# Shaping an antibody Fv against a Nonomuraea DUF4351 protein

The target, a DUF4351 domain-containing protein from Nonomuraea (possibly a single domain of it): MATETYLYQSEYARSLIAKGEVRGEAESVLKLLSMRGIPVSDDARERVLSCGDVATLDAWLQRAIVVESAEELFA

The starting antibody Fv: VH: EVQLLESGGDLIQPGGSLRLSCAASGVTISKNQMSWVRQAPGKGLEWVSIILAEGLTFYADSVKGRFTISRDNSKNTLYLQMHSLRAEDTAVYYCARRSGRKNGTVWGKGTTVTVSS VL: DIVMTQSPSFLSASVGDRVTITCRASQGISRYLAWYQQKPGKAPKLLIQAASTLRSGVPSRFSGSGSGTEFTLTISSLQPEDFATYYCQQGLVLPFTFGQGTKVEIK

Modelled complex:
């Protein structure tokens, strides 16, 4: 990025990539629970999809491997 | 009453293969998360592998690629197939049902694997 | 991996003593912690699940506390049958790691 205008455009592009990565990870959590046959309520689904924090989603993904119910995800 | 009984432990040379069995009563293996846990002589406990009720399997890095957890639901029996055994695999191997919200952890009595020249 | 660190590794005590064993997790595990007792030549026995829930049949002198990263097992008045090795284990994420153990010996 050679100019401040390019830096602002690069920041905007990185923001879109980060939003896509967060959404993709949230959908991966839900897909894993679905593949495991774990029921997910509409409230739980919305809570996962509306989460904007990558660290939280990473933690939920790891828990999704071993939970026996969707609410254990949010412990 | 839940009972888990391991068998198949033996003395074996490095590079060898061995299959451990865990016969279960009072619990349905296919409806539970079932684990193998091992303990080397004079050492602590180490989780080895898990099979989920849905059939998915996971392994500790130290055994990945060499050990395979499986089950036979018609016999209500859990297995651990071990290949390319090493001296550091020497341990008592326990079969365990993972505790859930309402269920406590249940351990078998263990079976001893010794890997030595 | 979540590292579980017990303190102390060895503890020398007399019958009637109050014994405290701590377990520290390298990252938060909420209350997904279990305590086990193991006597020589025997399988581990579950004492406490979910950090503080005493398993049926376990004497009330055993108690557990903690959440997050710091957990404690307490024996209020040590009995002769309590001389054993104690382990903590986290159950939140794979691998389900154990502490290194605390051996409680007669003084």
């Amino acid at each position: 990025m050679a100019t401040e205008t390019y830096l602002y455009q690069s920041e905007y592009a990185r923001s879109l990539i980060a939003k896509g990565e967060v959404r993709g990870e949230a959908e991966s959590v839900l897909k894993l629970l679905s593949m495991r046959g774990i029921p997910v309520s509409d409230d739980a689904r919305e809570r996962v999809l509306s989460c904007g924090d990558v660290a939280t989603l990473d933690a939920w993904l790891q828990r999704a491997i071993v939970v026996e119910s969707a609410e254990e995800l949010f412990a | 009453e839940v009972q888990l009984l391991e068998s198949g432990g033996d003395l074996i040379q490095p590079g060898g293969s061995l299959r451990l069995s865990c016969a279960a009563s009072g619990v349905t293996i296919s409806k539970n998360q079932m684990s193998w846990v091992r303990q080397a002589p004079g050492k602590g406990l180490e989780w080895v592998s898990i099979i989920l009720a849905e059939g998915l399997t996971f392994y500790a890095d130290s055994v990945k690629g060499r050990f395979t957890i499986s089950r036979d639901n018609s016999k209500n029996t859990l297995y651990l197939q071990m290949h390319s055994l090493r001296a550091e695999d020497t341990a008592v191997y326990y079969c365990a049902r993972r505790s859930g919200r309402k269920n406590g952890t249940v351990w078998g009595k263990g079976t001893t694997v010794t890997v030595s020249s | 991996d979540i590292v579980m660190t017990q303190s102390p590794s060895f503890l020398s005590a007399s019958v009637g003593d109050r014994v405290t064993i701590t377990c520290r997790a390298s990252q938060g595990i909420s209350r997904y912690l279990a305590w086990y007792q193991q006597k020589p030549g025997k399988a581990p026995k579950l004492l406490i699940q979910a950090a503080s829930t005493l398993r049926s049949g376990v004497p009330s002198r055993f108690s557990g506390s903690g959440s997050g990263t710091e957990f404690t097992l307490t024996i209020s008045s040590l009995q002769p049958e309590d001389f054993a090795t104690y382990y903590c284990q986290q159950g939140l994420v794979l691998p389900f790691t154990f502490g290194q153990g605390t051996k409680v010996e007669i003084k």

HC and LC mark the binder's heavy and light chains, each numbered sequentially rather than by an antibody scheme. Residues without these labels belong to the target. Every structure and verdict here comes from computation, not measurement.

The starting site comprises the target's helical residues Arg36, Gln62, Arg63, Ile65 and Val66, plus its terminal Ala75. CDR-H2 lies against Arg36 and Ile65, HC Gln33 and HC Arg98 hydrogen-bond to the Val66 backbone, CDR-L3 covers Gln62, Arg63 and Val66, and CDR-L1 meets Ala75. Each candidate is built from and compared with the template, the best design so far.

## Candidate 1

Are HC p.Glu54Gln, p.Arg98Phe and p.Ser99Thr with LC p.Tyr32Val a good or bad idea for binding?

Result: A bad idea; predicted binding drops. No reliable pose emerges. The substitutions remove HC Glu54's salt bridge to Arg36 and the HC arginine that bonds to Val66, and shrink the LC side chain facing Ala75, but their effects cannot be separated.

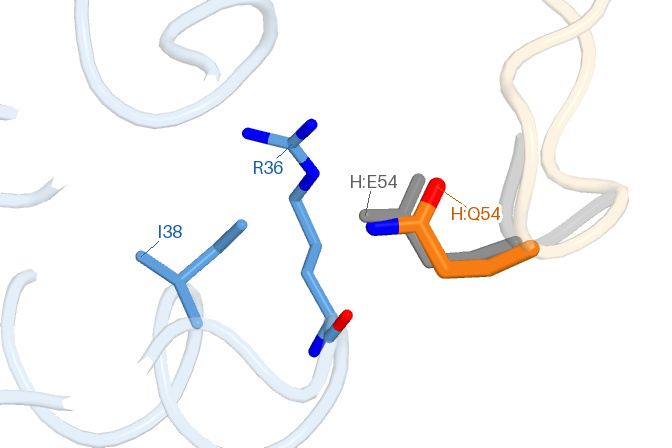
HC p.Glu54Gln near Arg36 and Ile38, overlaid on the template's pose, with old side chains gray, new ones orange and target residues blue. These views use one predicted model apiece and draw its polar contacts as dashes; the discussion ignores those that don't recur across predictions.

## Candidate 2

Do HC p.Leu52Ile and p.Glu54Arg with LC p.Val93Ala disrupt association with the target?

Result: Yes, predicted association weakens, and the binder's placement is uncertain. HC Leu52 and HC Glu54 rest against Arg36 in the template, so an arginine here may be repelled. LC Ala93 also offers less surface to Gln62 and Arg63.

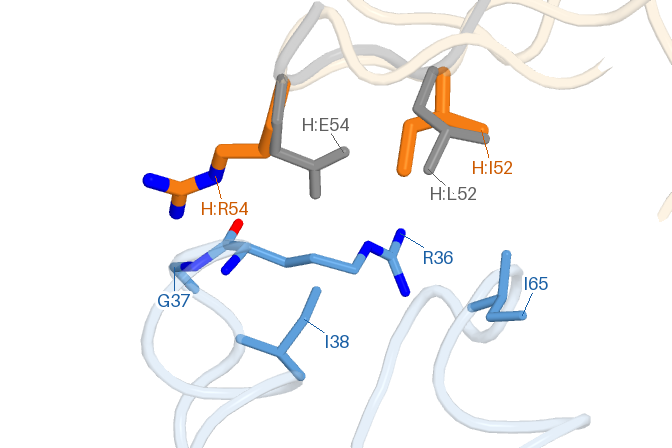
HC p.Glu54Arg and p.Leu52Ile near Arg36 and Ile65, overlaid on the template's pose.

## Candidate 3

What is the likely effect of HC p.Glu54Asn?

Result: Likely a gain in predicted binding, and this becomes the template. HC Asn54 gives up the salt bridge but stays against Arg36 and hydrogen-bonds to the Met35 backbone. An amide can donate to a backbone carbonyl, as a carboxylate cannot, which may explain the gain. LC Tyr32 loses Ala75 and now lies against Glu72.

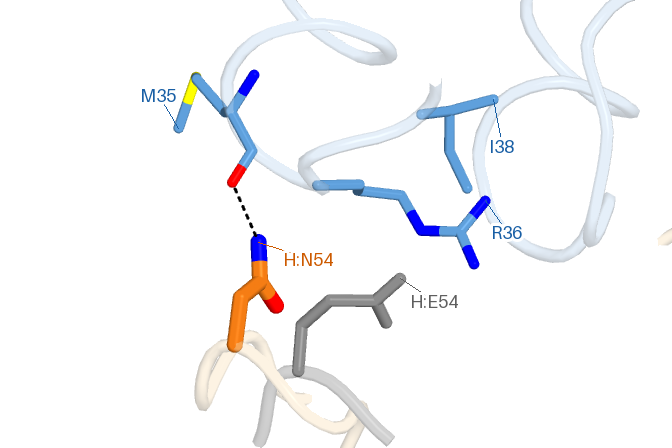
HC p.Glu54Asn with Met35, Arg36 and Ile38.

## Candidate 4

Could HC p.Arg98Phe and p.Gly100Asp with LC p.Tyr32Thr boost affinity?

Result: No, predicted binding falls sharply, with no dependable pose. HC Gly100 grazes Glu68 in the template, so aspartate plausibly brings like charges together. HC Arg98's bond to Val66 and the LC ring against Glu72 disappear too, leaving the cause open.

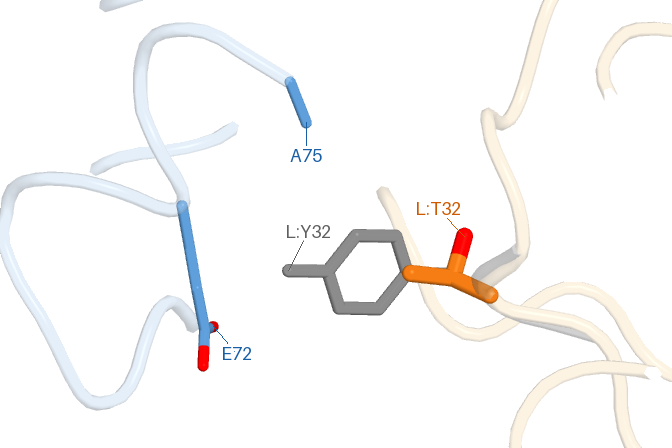
LC p.Tyr32Thr near Glu72 and Ala75, overlaid on the template's pose.

## Candidate 5

Good idea or bad idea: LC p.Ser30Arg, p.Tyr32Leu and p.Phe96Tyr?

Result: Bad idea; expected binding drops steeply, and no convincing complex forms. LC Phe96 sits against Val66, where an added hydroxyl may be poorly accommodated. The CDR-L1 substitutions near Ala75 and Glu72 could also contribute.

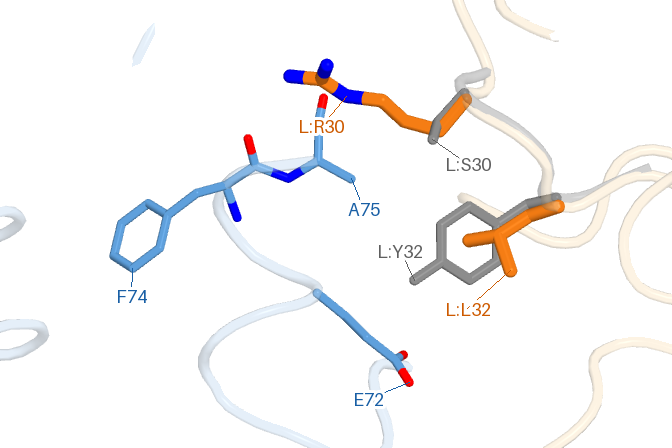
LC p.Ser30Arg and p.Tyr32Leu near Glu72, Phe74 and Ala75, overlaid on the template's pose.

## Candidate 6

Do LC p.Ser30Ala, p.Tyr32Gly and p.Leu94Ile disrupt association?

Result: Yes, modelled association suffers, and the pose is unresolved. LC Ser30 has little contact to lose, but glycine removes the side chain against Glu72. Isoleucine branches closer to the backbone than LC Leu94 and may fit Ile65 and Val66 less well.

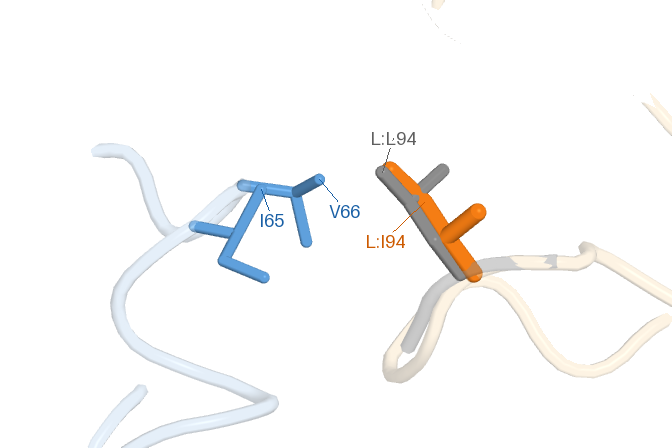
LC p.Leu94Ile with Ile65 and Val66.

## Candidate 7

What is HC p.Arg98Ser likely to do?

Result: Likely a loss in predicted binding. The arginine in CDR-H3 lies against Val66 and bonds to its backbone, whereas serine makes no lasting contact. The binder shifts, and HC Gln33 also loses its bond to Val66. A large side chain here may help seat the neighbouring residues.

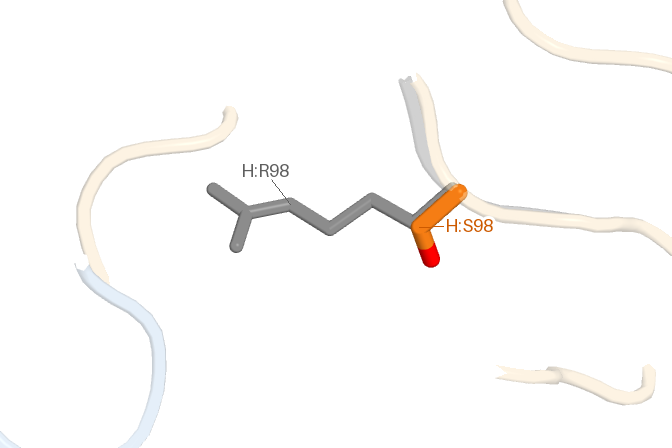
HC p.Arg98Ser, with the template overlaid on the new pose and no target residue close enough to draw.

## Candidate 8

Could HC p.Gly100Met and p.Arg101Ser with LC p.Ser30Asn and p.Leu94Ile strengthen binding?

Result: No, they are predicted to reduce it greatly, leaving no trustworthy pose. In the template, HC Arg101 bonds through its backbone to Glu68 and forms a salt bridge with Glu72. Losing that charge without replacement is one possible cause; reshaping LC Leu94 against Ile65 and Val66 is another.

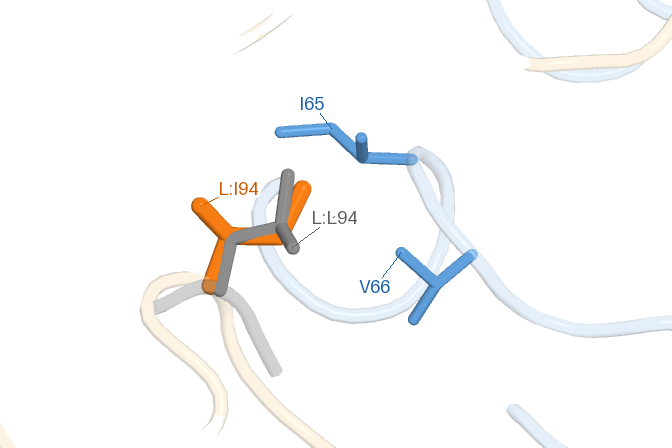
LC p.Leu94Ile beside Ile65 and Val66.

## Candidate 9

Are HC p.Leu56Met, p.Ser99Thr and p.Gly100Arg a good or bad idea?

Result: A good idea; predicted affinity rises greatly, making this the template. HC Met56 reaches Leu32, which leucine only brushed. HC Thr99 hydrogen-bonds to Glu68, where serine had no steady partner. HC Arg100 bonds through its backbone to Glu68 and takes over the Glu72 salt bridge from HC Arg101.

LC Tyr32 regains Ala75, while HC Arg98 loses its packing against Val66. Closer engagement of the acidic pair and better hydrophobic contact may both contribute.

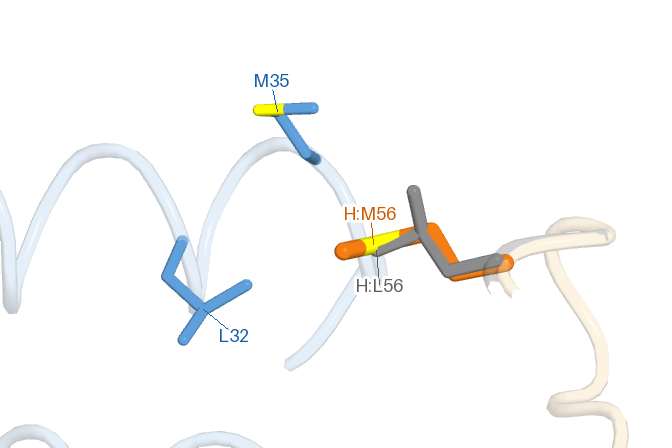
HC p.Leu56Met with Leu32 and Met35.

## Candidate 10

Do HC p.Gln33Lys, p.Asn54Gln and p.Arg98Phe with LC p.Tyr32Ile disrupt association?

Result: No, predicted association improves, and this becomes the template. In CDR-H1, HC Lys33 keeps the Val66 backbone bond, packs against that residue and forms a salt bridge with Glu68, despite approaching the positive Arg36. HC Gln54 lies against Met35 and Arg36, moving its backbone bond to the latter.

HC Phe98 gives up the Val66 bond and only skims Glu68, LC Ile32 meets Glu72 instead of Ala75, and HC Arg100 gains a salt bridge to Glu68. The added charge pairing may outweigh the losses. Phenylalanine at HC 98 also appears in candidates 1 and 4, so a losing combination need not condemn each member.

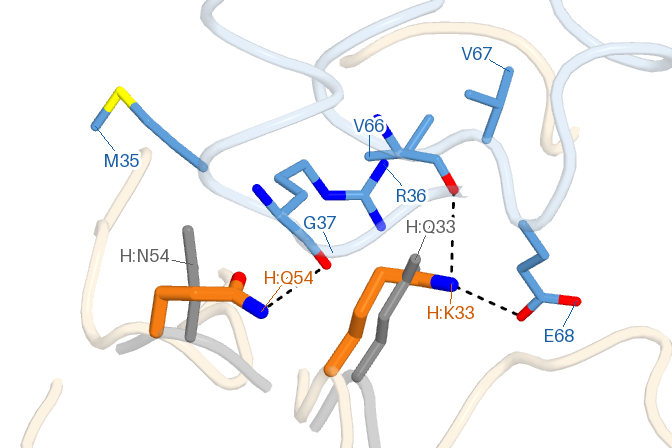
HC p.Gln33Lys and p.Asn54Gln with Met35, Arg36, Val66 and Glu68.

## Candidate 11

What is the likely effect of HC p.Gln54Asn and p.Arg100Leu with LC p.Ile32Val?

Result: Likely a loss in computed binding. HC Leu100 still touches Glu72 but loses arginine's polar bonds to the acidic pair. HC Asn54 bonds to the Met35 backbone without glutamine's packing, and LC Val32 lets go of Glu72. Any of these losses could matter.

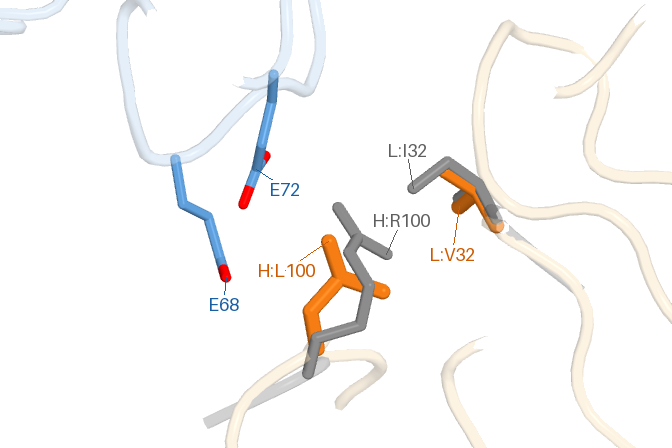
HC p.Arg100Leu and LC p.Ile32Val near Glu68 and Glu72, with the template overlaid on the new pose.

## Candidate 12

Could HC p.Phe98Tyr boost affinity?

Result: No, it is predicted to reduce binding. Either ring only grazes Glu68, but HC Arg100 loses its salt bridge to that residue. The hydroxyl may unsettle CDR-H3, though its own contacts do not explain the drop.

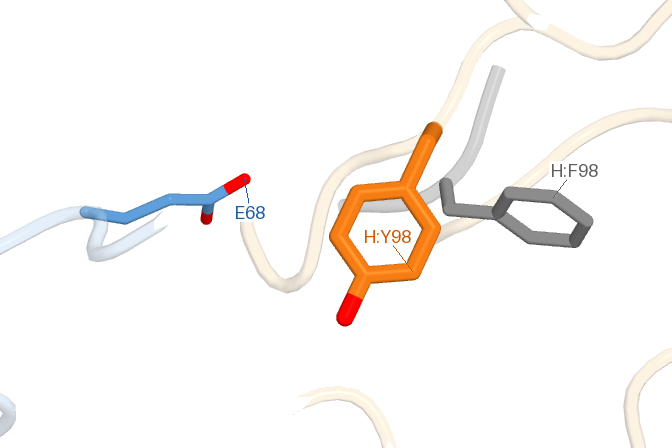
HC p.Phe98Tyr near Glu68, with the template overlaid on the new pose.

## Candidate 13

Good idea or bad idea: HC p.Leu52Ile with LC p.Ser30Pro, p.Leu92Asn and p.Leu94Val?

Result: Bad idea; predicted binding falls heavily, and no pose is credible. The replaced leucines cover Arg63, Ile65 and Val66, so shorter or differently branched side chains may loosen that patch. Proline also constrains CDR-L1 beside Ala75.

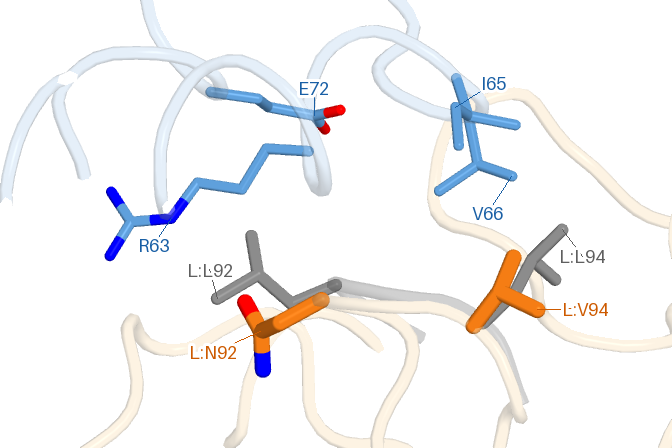
LC p.Leu92Asn and p.Leu94Val near Arg63, Ile65 and Val66, overlaid on the template's pose.

## Candidate 14

Does HC p.Arg100His disrupt association?

Result: No, predicted association is about the same, and the template stays. Histidine keeps the backbone bond to Glu68 and replaces the salt bridges with hydrogen bonds and packing against Glu68 and Glu72. LC Leu92 also reaches Ala75. A full positive charge therefore seems optional here.

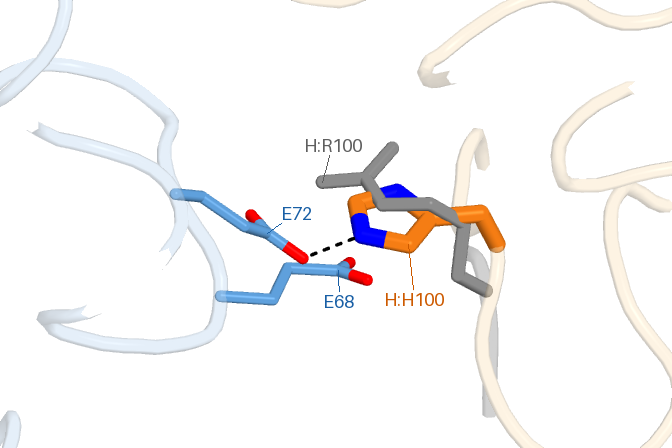
HC p.Arg100His with Glu68 and Glu72, the template overlaid on the new pose.

## Candidate 15

What are LC p.Ser30Tyr, p.Ile32Ala and p.Leu92Asp likely to do?

Result: Likely a large loss in predicted binding. LC Tyr30 hydrogen-bonds to Trp60 and Arg63 and extends its packing to Arg63 and Phe74, while LC Asp92 adds a salt bridge to Arg63. However, LC Ala32 leaves Glu72, HC Lys33 loses its Val66 backbone bond, and HC Arg100 loses its Glu68 salt bridge. The new contacts may come at the expense of more valuable ones.

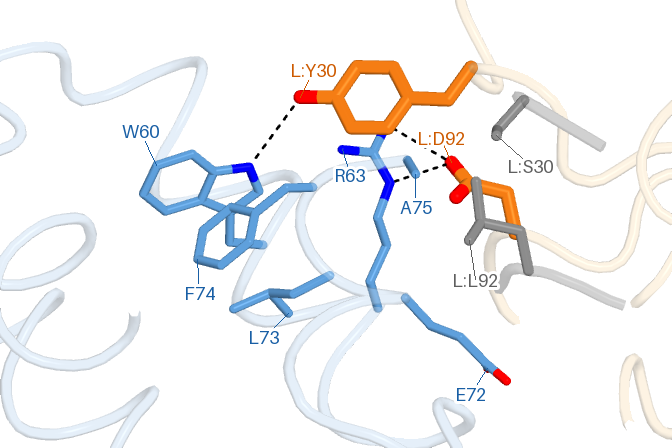
LC p.Ser30Tyr and p.Leu92Asp with Trp60, Arg63, Phe74 and Ala75.

## Candidate 16

Could HC p.Phe98Met and p.Arg100Tyr with LC p.Leu92Ala strengthen binding?

Result: No, expected binding is much weaker. HC Tyr100 trades salt bridges for hydrogen bonds at Glu68 and Glu72, HC Met98 still only skims Glu68, and LC Ala92 nearly loses Arg63. The binder moves, parting HC Leu52 from Ile65 and HC Met56 from Leu32. That lost packing may outweigh gains such as HC Arg101's salt bridge to Glu68.

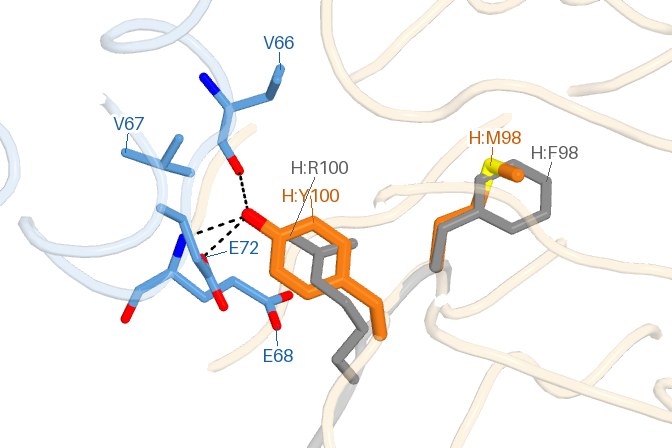
HC p.Arg100Tyr and p.Phe98Met near Val66, Val67, Glu68 and Glu72.

## Candidate 17

Is HC p.Met56Pro a good or bad idea?

Result: Neither, really; predicted binding holds steady, and the template is kept. Proline gives up Leu32 and just brushes Met35, while HC Lys33 loses its Val66 bond and HC Leu52 leaves Ile65. The contacts do not explain this tolerance, but methionine appears dispensable.

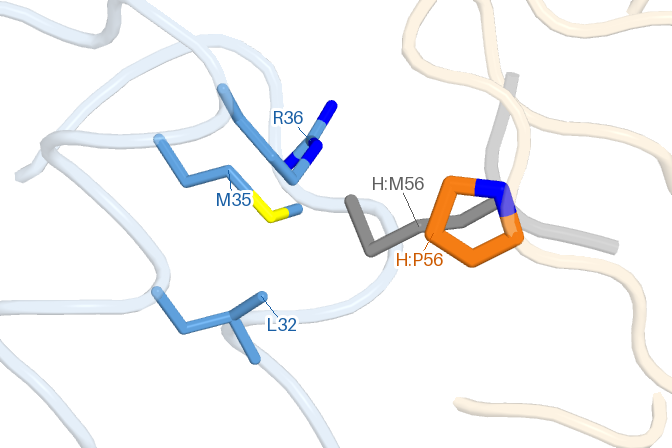
HC p.Met56Pro with Leu32, Met35 and Arg36.

## What the target wants from a binder

The best design is candidate 10, which carries forward HC p.Gln33Lys, p.Glu54Gln, p.Leu56Met, p.Arg98Phe, p.Ser99Thr and p.Gly100Arg, with LC p.Tyr32Ile. Its interface is confidently modelled, and its predicted binding far exceeds that of the starting Fv.

Its sequence: VH: EVQLLESGGDLIQPGGSLRLSCAASGVTISKNKMSWVRQAPGKGLEWVSIILAQGMTFYADSVKGRFTISRDNSKNTLYLQMHSLRAEDTAVYYCARFTRRKNGTVWGKGTTVTVSS VL: DIVMTQSPSFLSASVGDRVTITCRASQGISRILAWYQQKPGKAPKLLIQAASTLRSGVPSRFSGSGSGTEFTLTISSLQPEDFATYYCQQGLVLPFTFGQGTKVEIK

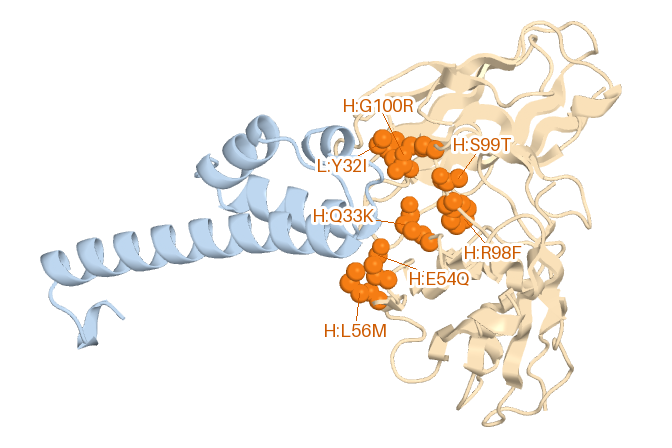
The final complex, with the target pale blue, the binder pale orange and side chains that differ from the start as orange spheres.

The predictions favor positive or hydrogen-bonding side chains around Glu68 and Glu72: HC Lys33, HC Thr99, and arginine or histidine at HC 100. At HC 54 they favor a neutral amide that bonds to the backbone at Met35 or Arg36. HC 98 suits phenylalanine in the final setting, while HC 56 accepts methionine or proline.

They also favor keeping hydrophobic cover on the helix from Gln62 to Val66, supplied by HC Leu52 and Phe58 and LC Leu92, Val93, Leu94 and Phe96, with LC Ile32 against Glu72 and LC Ser30 against Ala75.

The clearest substitutions to avoid are serine and tyrosine at HC 98, each tested alone. Evidence from combinations also cautions against arginine at HC 54, aspartate or leucine at HC 100, small residues at LC 32, and reshaping CDR-L3, even when new contacts appear.